Mutations in a nanobody designed against a bacterial P-II family nitrogen regulator

The target is a bacterial P-II family nitrogen regulator: MKMVTAIIKPFKLDDVREALSAIGVQGVTVTEVKGFGRQKGHTELYRGAEYVVDFLPKVKLELAIDDDVVDQAIEAISSKANTGKIGDGKIFVSPLDQVIRIRTGESGSEAL

The starting binder is a nanobody, numbered sequentially along its chain: QVQLQESGGGLVQAGDSLRLSCTTSGSISRIKSMGWFRQAPGEEREFGASILKLGSTFYADSVKGRFTISRDNAKNTVYLQMNSLKAEDTAVYYCAASLGYAISKAGGYDYWGQGTQVTVSS

The predicted pose of the binder on its target:
Amino acid sequence: MKMVTAIIKPFKLDDVREALSAIGVQGVTVTEVKGFGRQKGHTELYRGAEYVVDFLPKVKLELAIDDDVVDQAIEAISSKANTGKIGDGKIFVSPLDQVIRIRTGESGSEAL
Amino acid sequence: QVQLQESGGGLVQAGDSLRLSCTTSGSISRIKSMGWFRQAPGEEREFGASILKLGSTFYADSVKGRFTISRDNAKNTVYLQMNSLKAEDTAVYYCAASLGYAISKAGGYDYWGQGTQVTVSS
Repeated sequence: MKMVTAIIKPFKLDDVREALSAIGVQGVTVTEVKGFGRQKGHTELYRGAEYVVDFLPKVKLELAIDDDVVDQAIEAISSKANTGKIGDGKIFVSPLDQVIRIRTGESGSEAL
Repeated sequence: QVQLQESGGGLVQAGDSLRLSCTTSGSISRIKSMGWFRQAPGEEREFGASILKLGSTFYADSVKGRFTISRDNAKNTVYLQMNSLKAEDTAVYYCAASLGYAISKAGGYDYWGQGTQVTVSS
């Protein structure tokens, strides 16, 4: 079992969600976030001093999935979120020790 | 270790077609994407095309519609079909493999072939 976390450009959210749905991933949590990285904000000059305005809106997706779905999920996210430009984001894959469905107490792959 | 071997380069005339092949060997199960890059003399290495493990394809604008990347998993071989070749396509073509789902950025590719020369005369 893995947690897949993706930080993507907000305007790519609908395309990524649709691609994940198409491969059978239904449980996706979405959080609005702000990111700083190589996609610099704009550089402004004020009275001859340069400064950088640096946080941009991003969207975080989180999905808990079985190991055998991970490659499909990564390819779906990568293919739809990619623009080829700075700020396309990142995908993180982390192991999950346990997943529990709150309503039933089911655990592991049954809780997905 | 992954080893990559390109083949199929050569001298052709403008308008001709060529198919490049890249055979992979070694620890290939961890490869997540394959790509073709090219480098003309005195130029930086330039993205051409890439294919992800499950078949998604990407192309540089300069080759879109003329080049097609494909794969034969039974032969561990990735192909670049190059149609309507132009003199500006003259370059050394490199096959590359990524463990990390690289698309268009050379820095995301972990293994590189030796290159095959493609020369297009006008």

All structures and binding outcomes described here are computed predictions, not measurements.

With Y to L at position 101, in the binder's CDR3, the complex is predicted to be more loosely bound than with the starting design, which serves as the reference. Neither binder can be placed reliably on the target. Leucine is hydrophobic but lacks tyrosine's flat ring, so the ring may matter here.

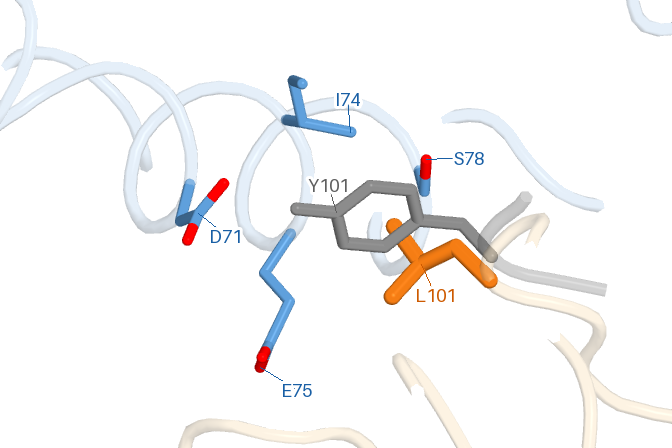
Y to L at binder position 101, with the old side chain in gray, the new one in orange and target D71, I74, E75 and S78 in blue. In every panel, a dashed line is a polar contact in that particular model; the text follows the consensus of the predictions, so the two can differ.

After L to V at position 54, in CDR2, the nanobody is expected to bind more loosely. Its placement is uncertain with either residue, although the shorter valine plausibly offers less surface for packing.

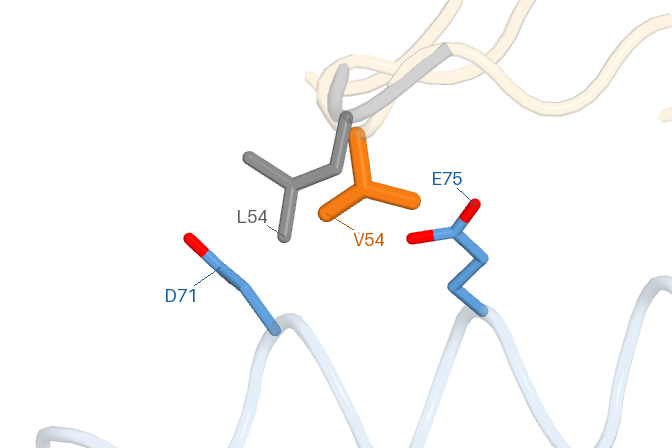
L to V at position 54, with target D71 and E75 and the old binder overlaid on the new pose.

For K to L at position 105, in CDR3, predicted binding is about unchanged. The mutant can be positioned on the target, but its L105 makes no lasting contact. Trading a charge for a hydrophobic side chain brings no evident benefit, and the reference keeps lysine.

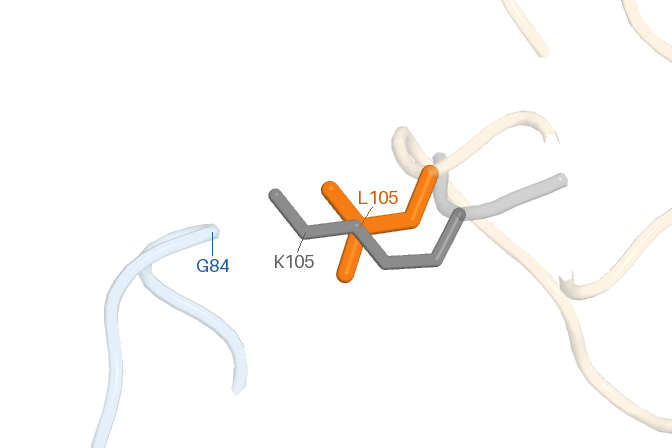
K to L at position 105, with target G84.

With K to R at position 32, in CDR1, the modelled complex seems about as tightly bound as before. R32 forms a salt bridge with target D71, while the reference's contacts are unresolved. Both side chains are positive and may serve equally beside an aspartate. The mutation is not kept.

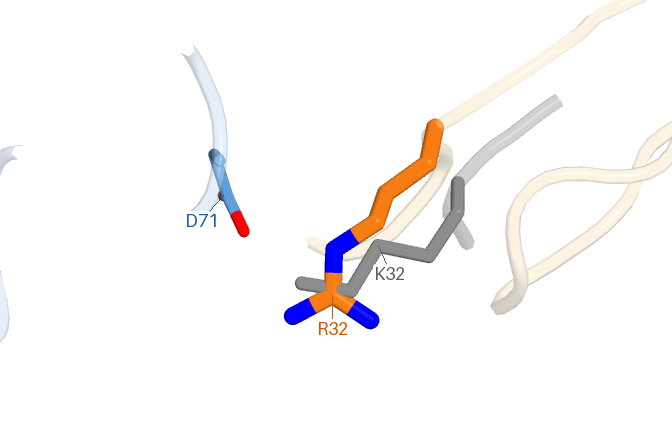
K to R at position 32, with target D71.

After K to W at position 53, in CDR2, the binder is predicted to hold the target more loosely. A bulky, neutral ring replaces a flexible, positive side chain, but neither model is settled enough to show which difference matters.

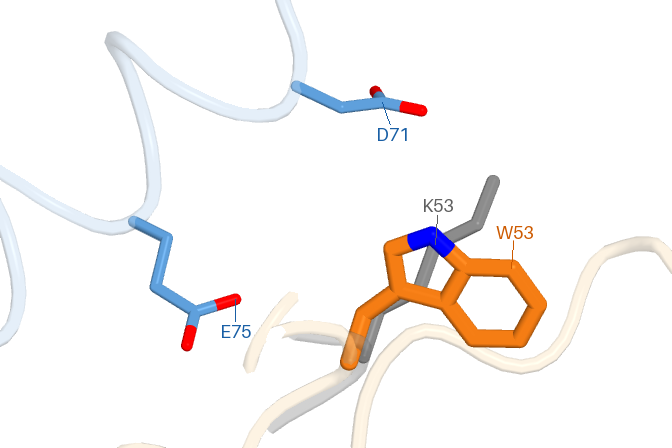
K to W at position 53, with target D71 and E75.

The computed effect of I to P at position 103, in CDR3, is a decrease in binding. No dependable contacts explain it. Proline restricts the backbone and removes its amide hydrogen, which could distort the loop.

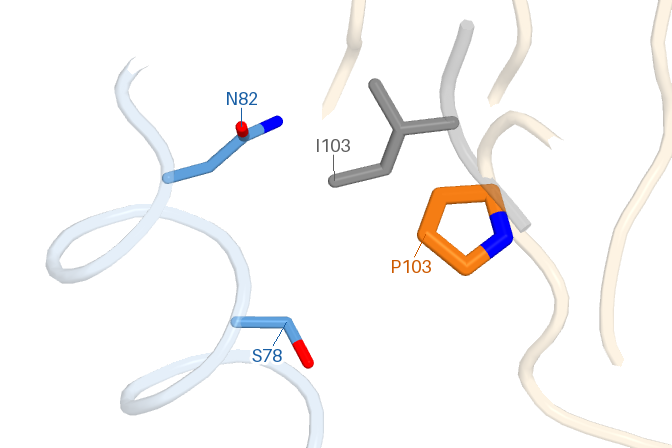
I to P at position 103, with target S78 and N82.

With S to R at position 56, in CDR2, the predicted complex is looser. The binding geometry is unclear before and after, but a long, charged side chain may not fit where the small serine does.

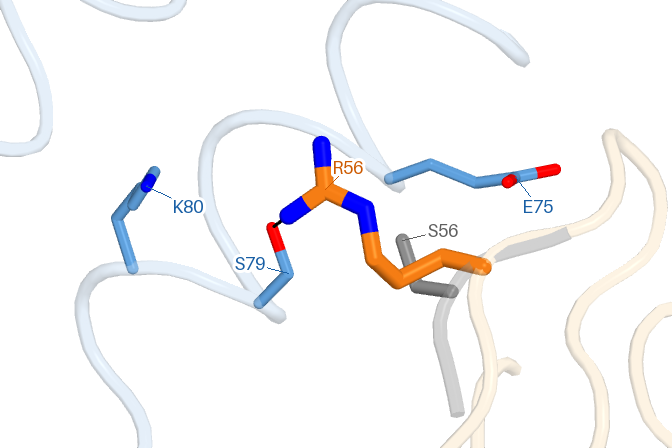
S to R at position 56, with target E75, S79 and K80.

After L to T at position 52, in CDR2, weaker binding is expected. Threonine is shorter and more polar than leucine, and it branches next to the backbone. Without a trustworthy model of either complex, these effects cannot be separated.

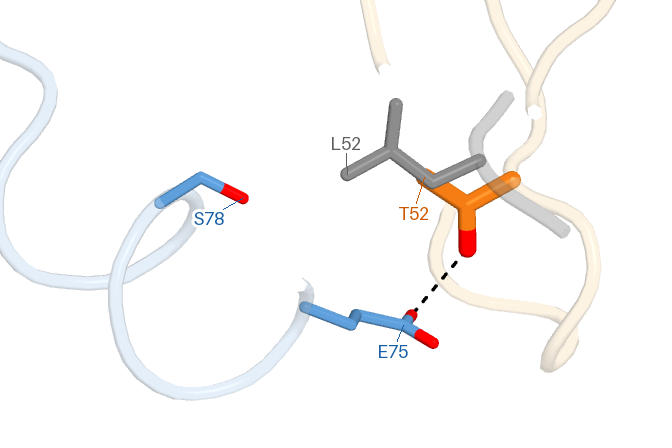
L to T at position 52, with target E75 and S78.

For Y to S at position 101, predicted binding decreases. Contacts again cannot be assigned. Serine retains a hydroxyl and the earlier leucine retains hydrophobicity, yet neither substitutes for tyrosine, which points toward the aromatic ring as the useful part.

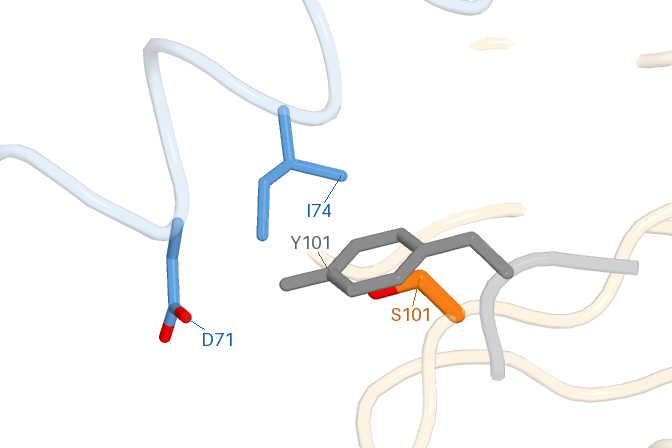
Y to S at position 101, with target D71 and I74.

With L to N at position 52, the complex is modelled as more loosely bound, and its arrangement remains uncertain. Asparagine is close to leucine in size and shape but carries a polar amide, suggesting that nonpolar character counts here.

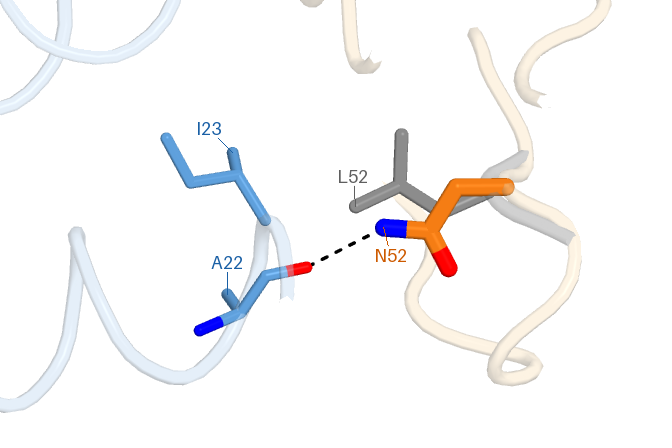
L to N at position 52, with target A22 and I23 and the old binder overlaid on the new pose.

After S to Y at position 56, the nanobody is predicted to bind less tightly. Tyrosine keeps a hydroxyl but holds it far from the backbone on a large ring. Crowding is possible, though no reliable structure shows it.

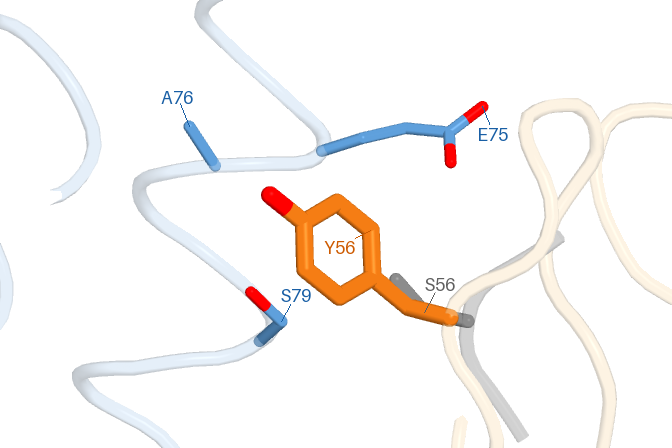
S to Y at position 56, with target E75, A76 and S79.

The predicted result of G to M at position 55, in CDR2, is reduced binding. Neither binder has a well-defined position on the target. Glycine permits turns that other residues adopt poorly, so methionine may strain the loop or simply lack room.

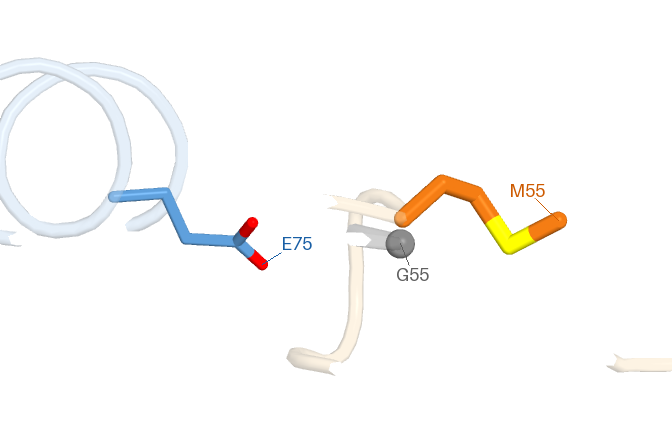
G to M at position 55, with target E75.

With S to M at position 56, the computed complex seems more loosely bound, and its contacts are undetermined. Charged, aromatic and now flexible nonpolar replacements all fall short, consistent with a need for serine's small size or its short-reaching hydroxyl. The starting design is still the reference.

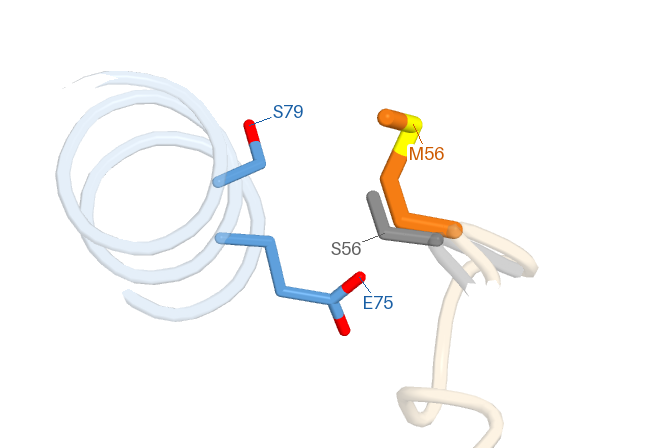
S to M at position 56, with target E75 and S79.

After S to G at position 104, in CDR3, the nanobody is expected to bind more tightly, and this mutant becomes the reference. It now takes up a defined position on the target, although G104 itself makes no persistent contact. The benefit is presumably indirect, perhaps because glycine lets the loop bend in a way that presents its neighbours better.

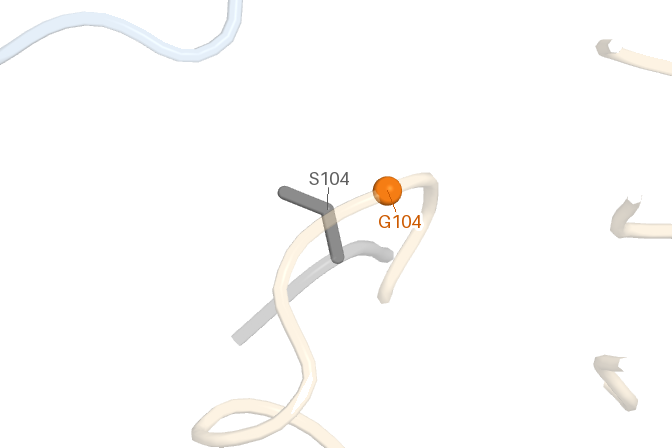
S to G at position 104, with no target residue near enough to be drawn.

For S to G at position 56, made on the new reference, the prediction is a large decrease in binding. In the reference, S56 hydrogen bonds to target E75 through both its backbone and its side chain, whereas the mutant can no longer be placed reliably. Glycine removes the hydroxyl and may loosen the loop. Small size alone is therefore insufficient, and a hydroxyl close to the backbone would explain why serine also outperforms arginine, tyrosine and methionine.

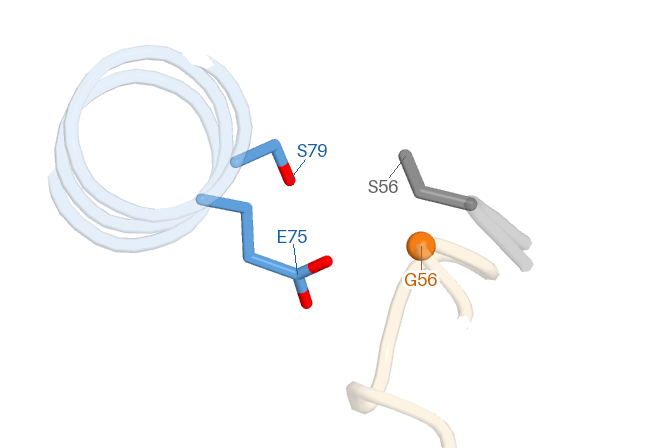
S to G at position 56, with target E75 and S79.

With L to F at position 54, the complex is predicted to be more tightly bound. L54 rests against Q72 and E75 on a target helix and makes a backbone hydrogen bond to E75. F54 preserves these interactions and also reaches target D71. The broader ring appears to cover more of the helix, in keeping with the poorer result for the smaller valine. F54 joins G104 in the reference.

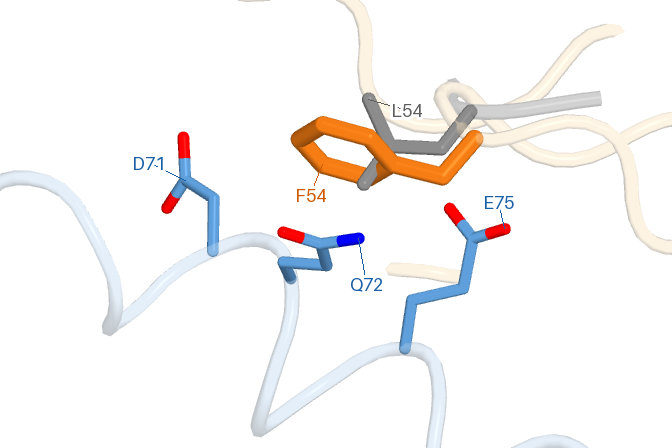
L to F at position 54, with target D71, Q72 and E75.

After K to N at position 53, the nanobody is expected to bind much more loosely. K53 forms a salt bridge with target D71 and a backbone hydrogen bond to target E75, while the mutant has no dependable binding geometry. Asparagine is short and neutral and cannot replace the salt bridge. Since tryptophan also removes the charge and also fares worse, a positive side chain is probably what this position needs.

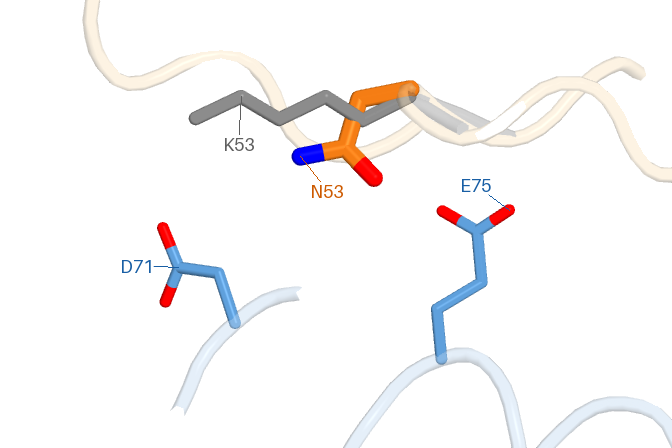
K to N at position 53, with target D71 and E75 and the mutant overlaid on the earlier design's pose.

The computed effect of Y to F at position 101 is a large increase in binding. Y101 hydrogen bonds to target D71 and lies against target I74 and E75. F101 gives up the hydrogen bond, packs against D71 instead and stays in contact with I74 and E75. The hydroxyl may cost more to strip of water than its bond returns, or it may keep the ring from seating closely. Together with the leucine and serine mutants, this suggests a preference for a nonpolar aromatic ring. F101 is carried into the reference.

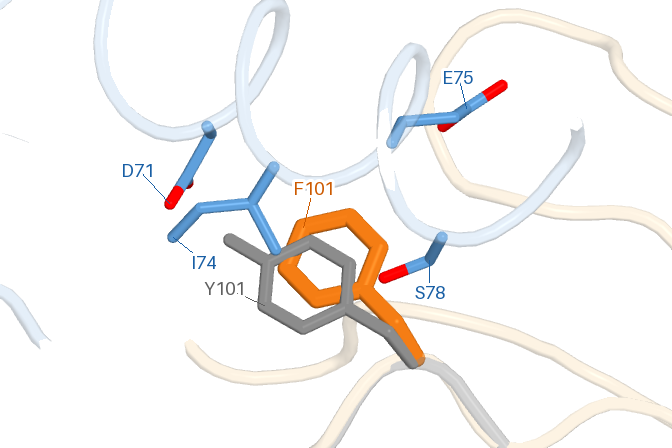
Y to F at position 101, with target D71, I74, E75 and S78.

With L to I at position 52, the modelled complex is far more loosely bound, and the reference keeps leucine. Both residues sit against target E75, so the local contacts do not explain the drop. Elsewhere, binder K105 loses its hydrogen bond to the backbone of target G84. Isoleucine, like threonine, branches next to the backbone and may shift the loops enough to disturb that bond. Read alongside the asparagine mutant, this implies that leucine's shape and hydrophobicity both matter.

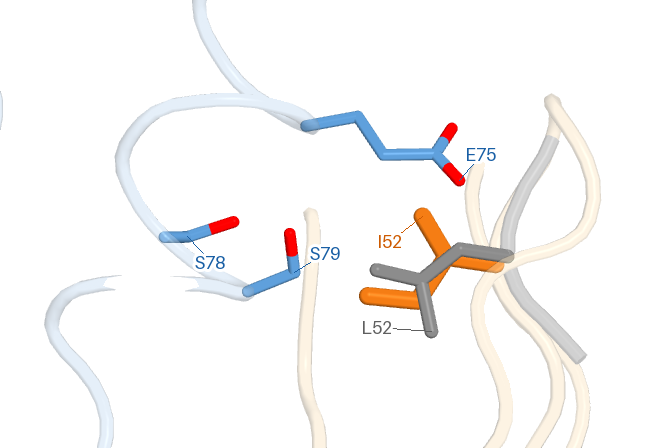
L to I at position 52, with target E75, S78 and S79.

The best design combines L to F at position 54, Y to F at position 101 and S to G at position 104. It is predicted to bind far better than the starting nanobody, with moderate confidence in the modelled interface.

Its sequence is: QVQLQESGGGLVQAGDSLRLSCTTSGSISRIKSMGWFRQAPGEEREFGASILKFGSTFYADSVKGRFTISRDNAKNTVYLQMNSLKAEDTAVYYCAASLGFAIGKAGGYDYWGQGTQVTVSS

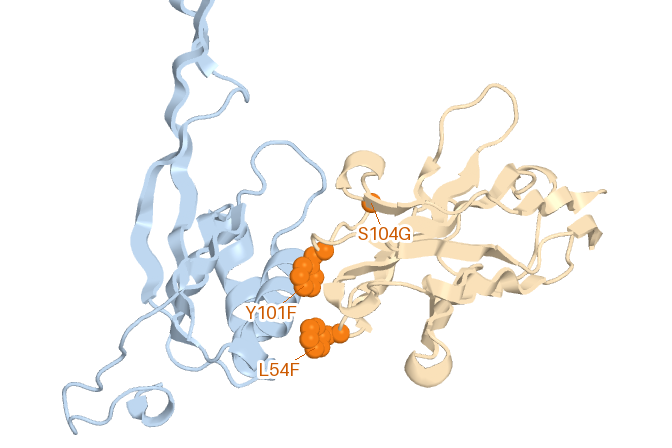
The whole final complex, with the target in pale blue, the binder in pale orange and the side chains that differ from the start as orange spheres.

The predictions favor a binder that meets the acidic residues D71 and E75 on the target helix with polar partners and surrounds them with nonpolar packing. Target D71 pairs with positive side chains on the binder: lysine at position 53, and either lysine or arginine at position 32. Target E75 takes hydrogen bonds from the backbone of binder residues 53 to 56 and from the S56 hydroxyl, an arrangement that favors keeping G55 and S56. Phenylalanine is the preferred residue among those tried at binder positions 54 and 101, and leucine at position 52. Farther along, binder F58 rests on target S79, I103 on target N82 and K105 on target G84, although F58 is untested and K105 tolerates leucine in the starting design. Glycine at position 104 appears to help without a stable contact of its own.

The predictions disfavor removing the charge at position 53, shortening the side chain at 54, losing the ring at 101, replacing G55 or S56, and introducing proline at 103. At position 52 they disfavor side chains that are polar or branch next to the backbone, even one as similar to leucine as isoleucine.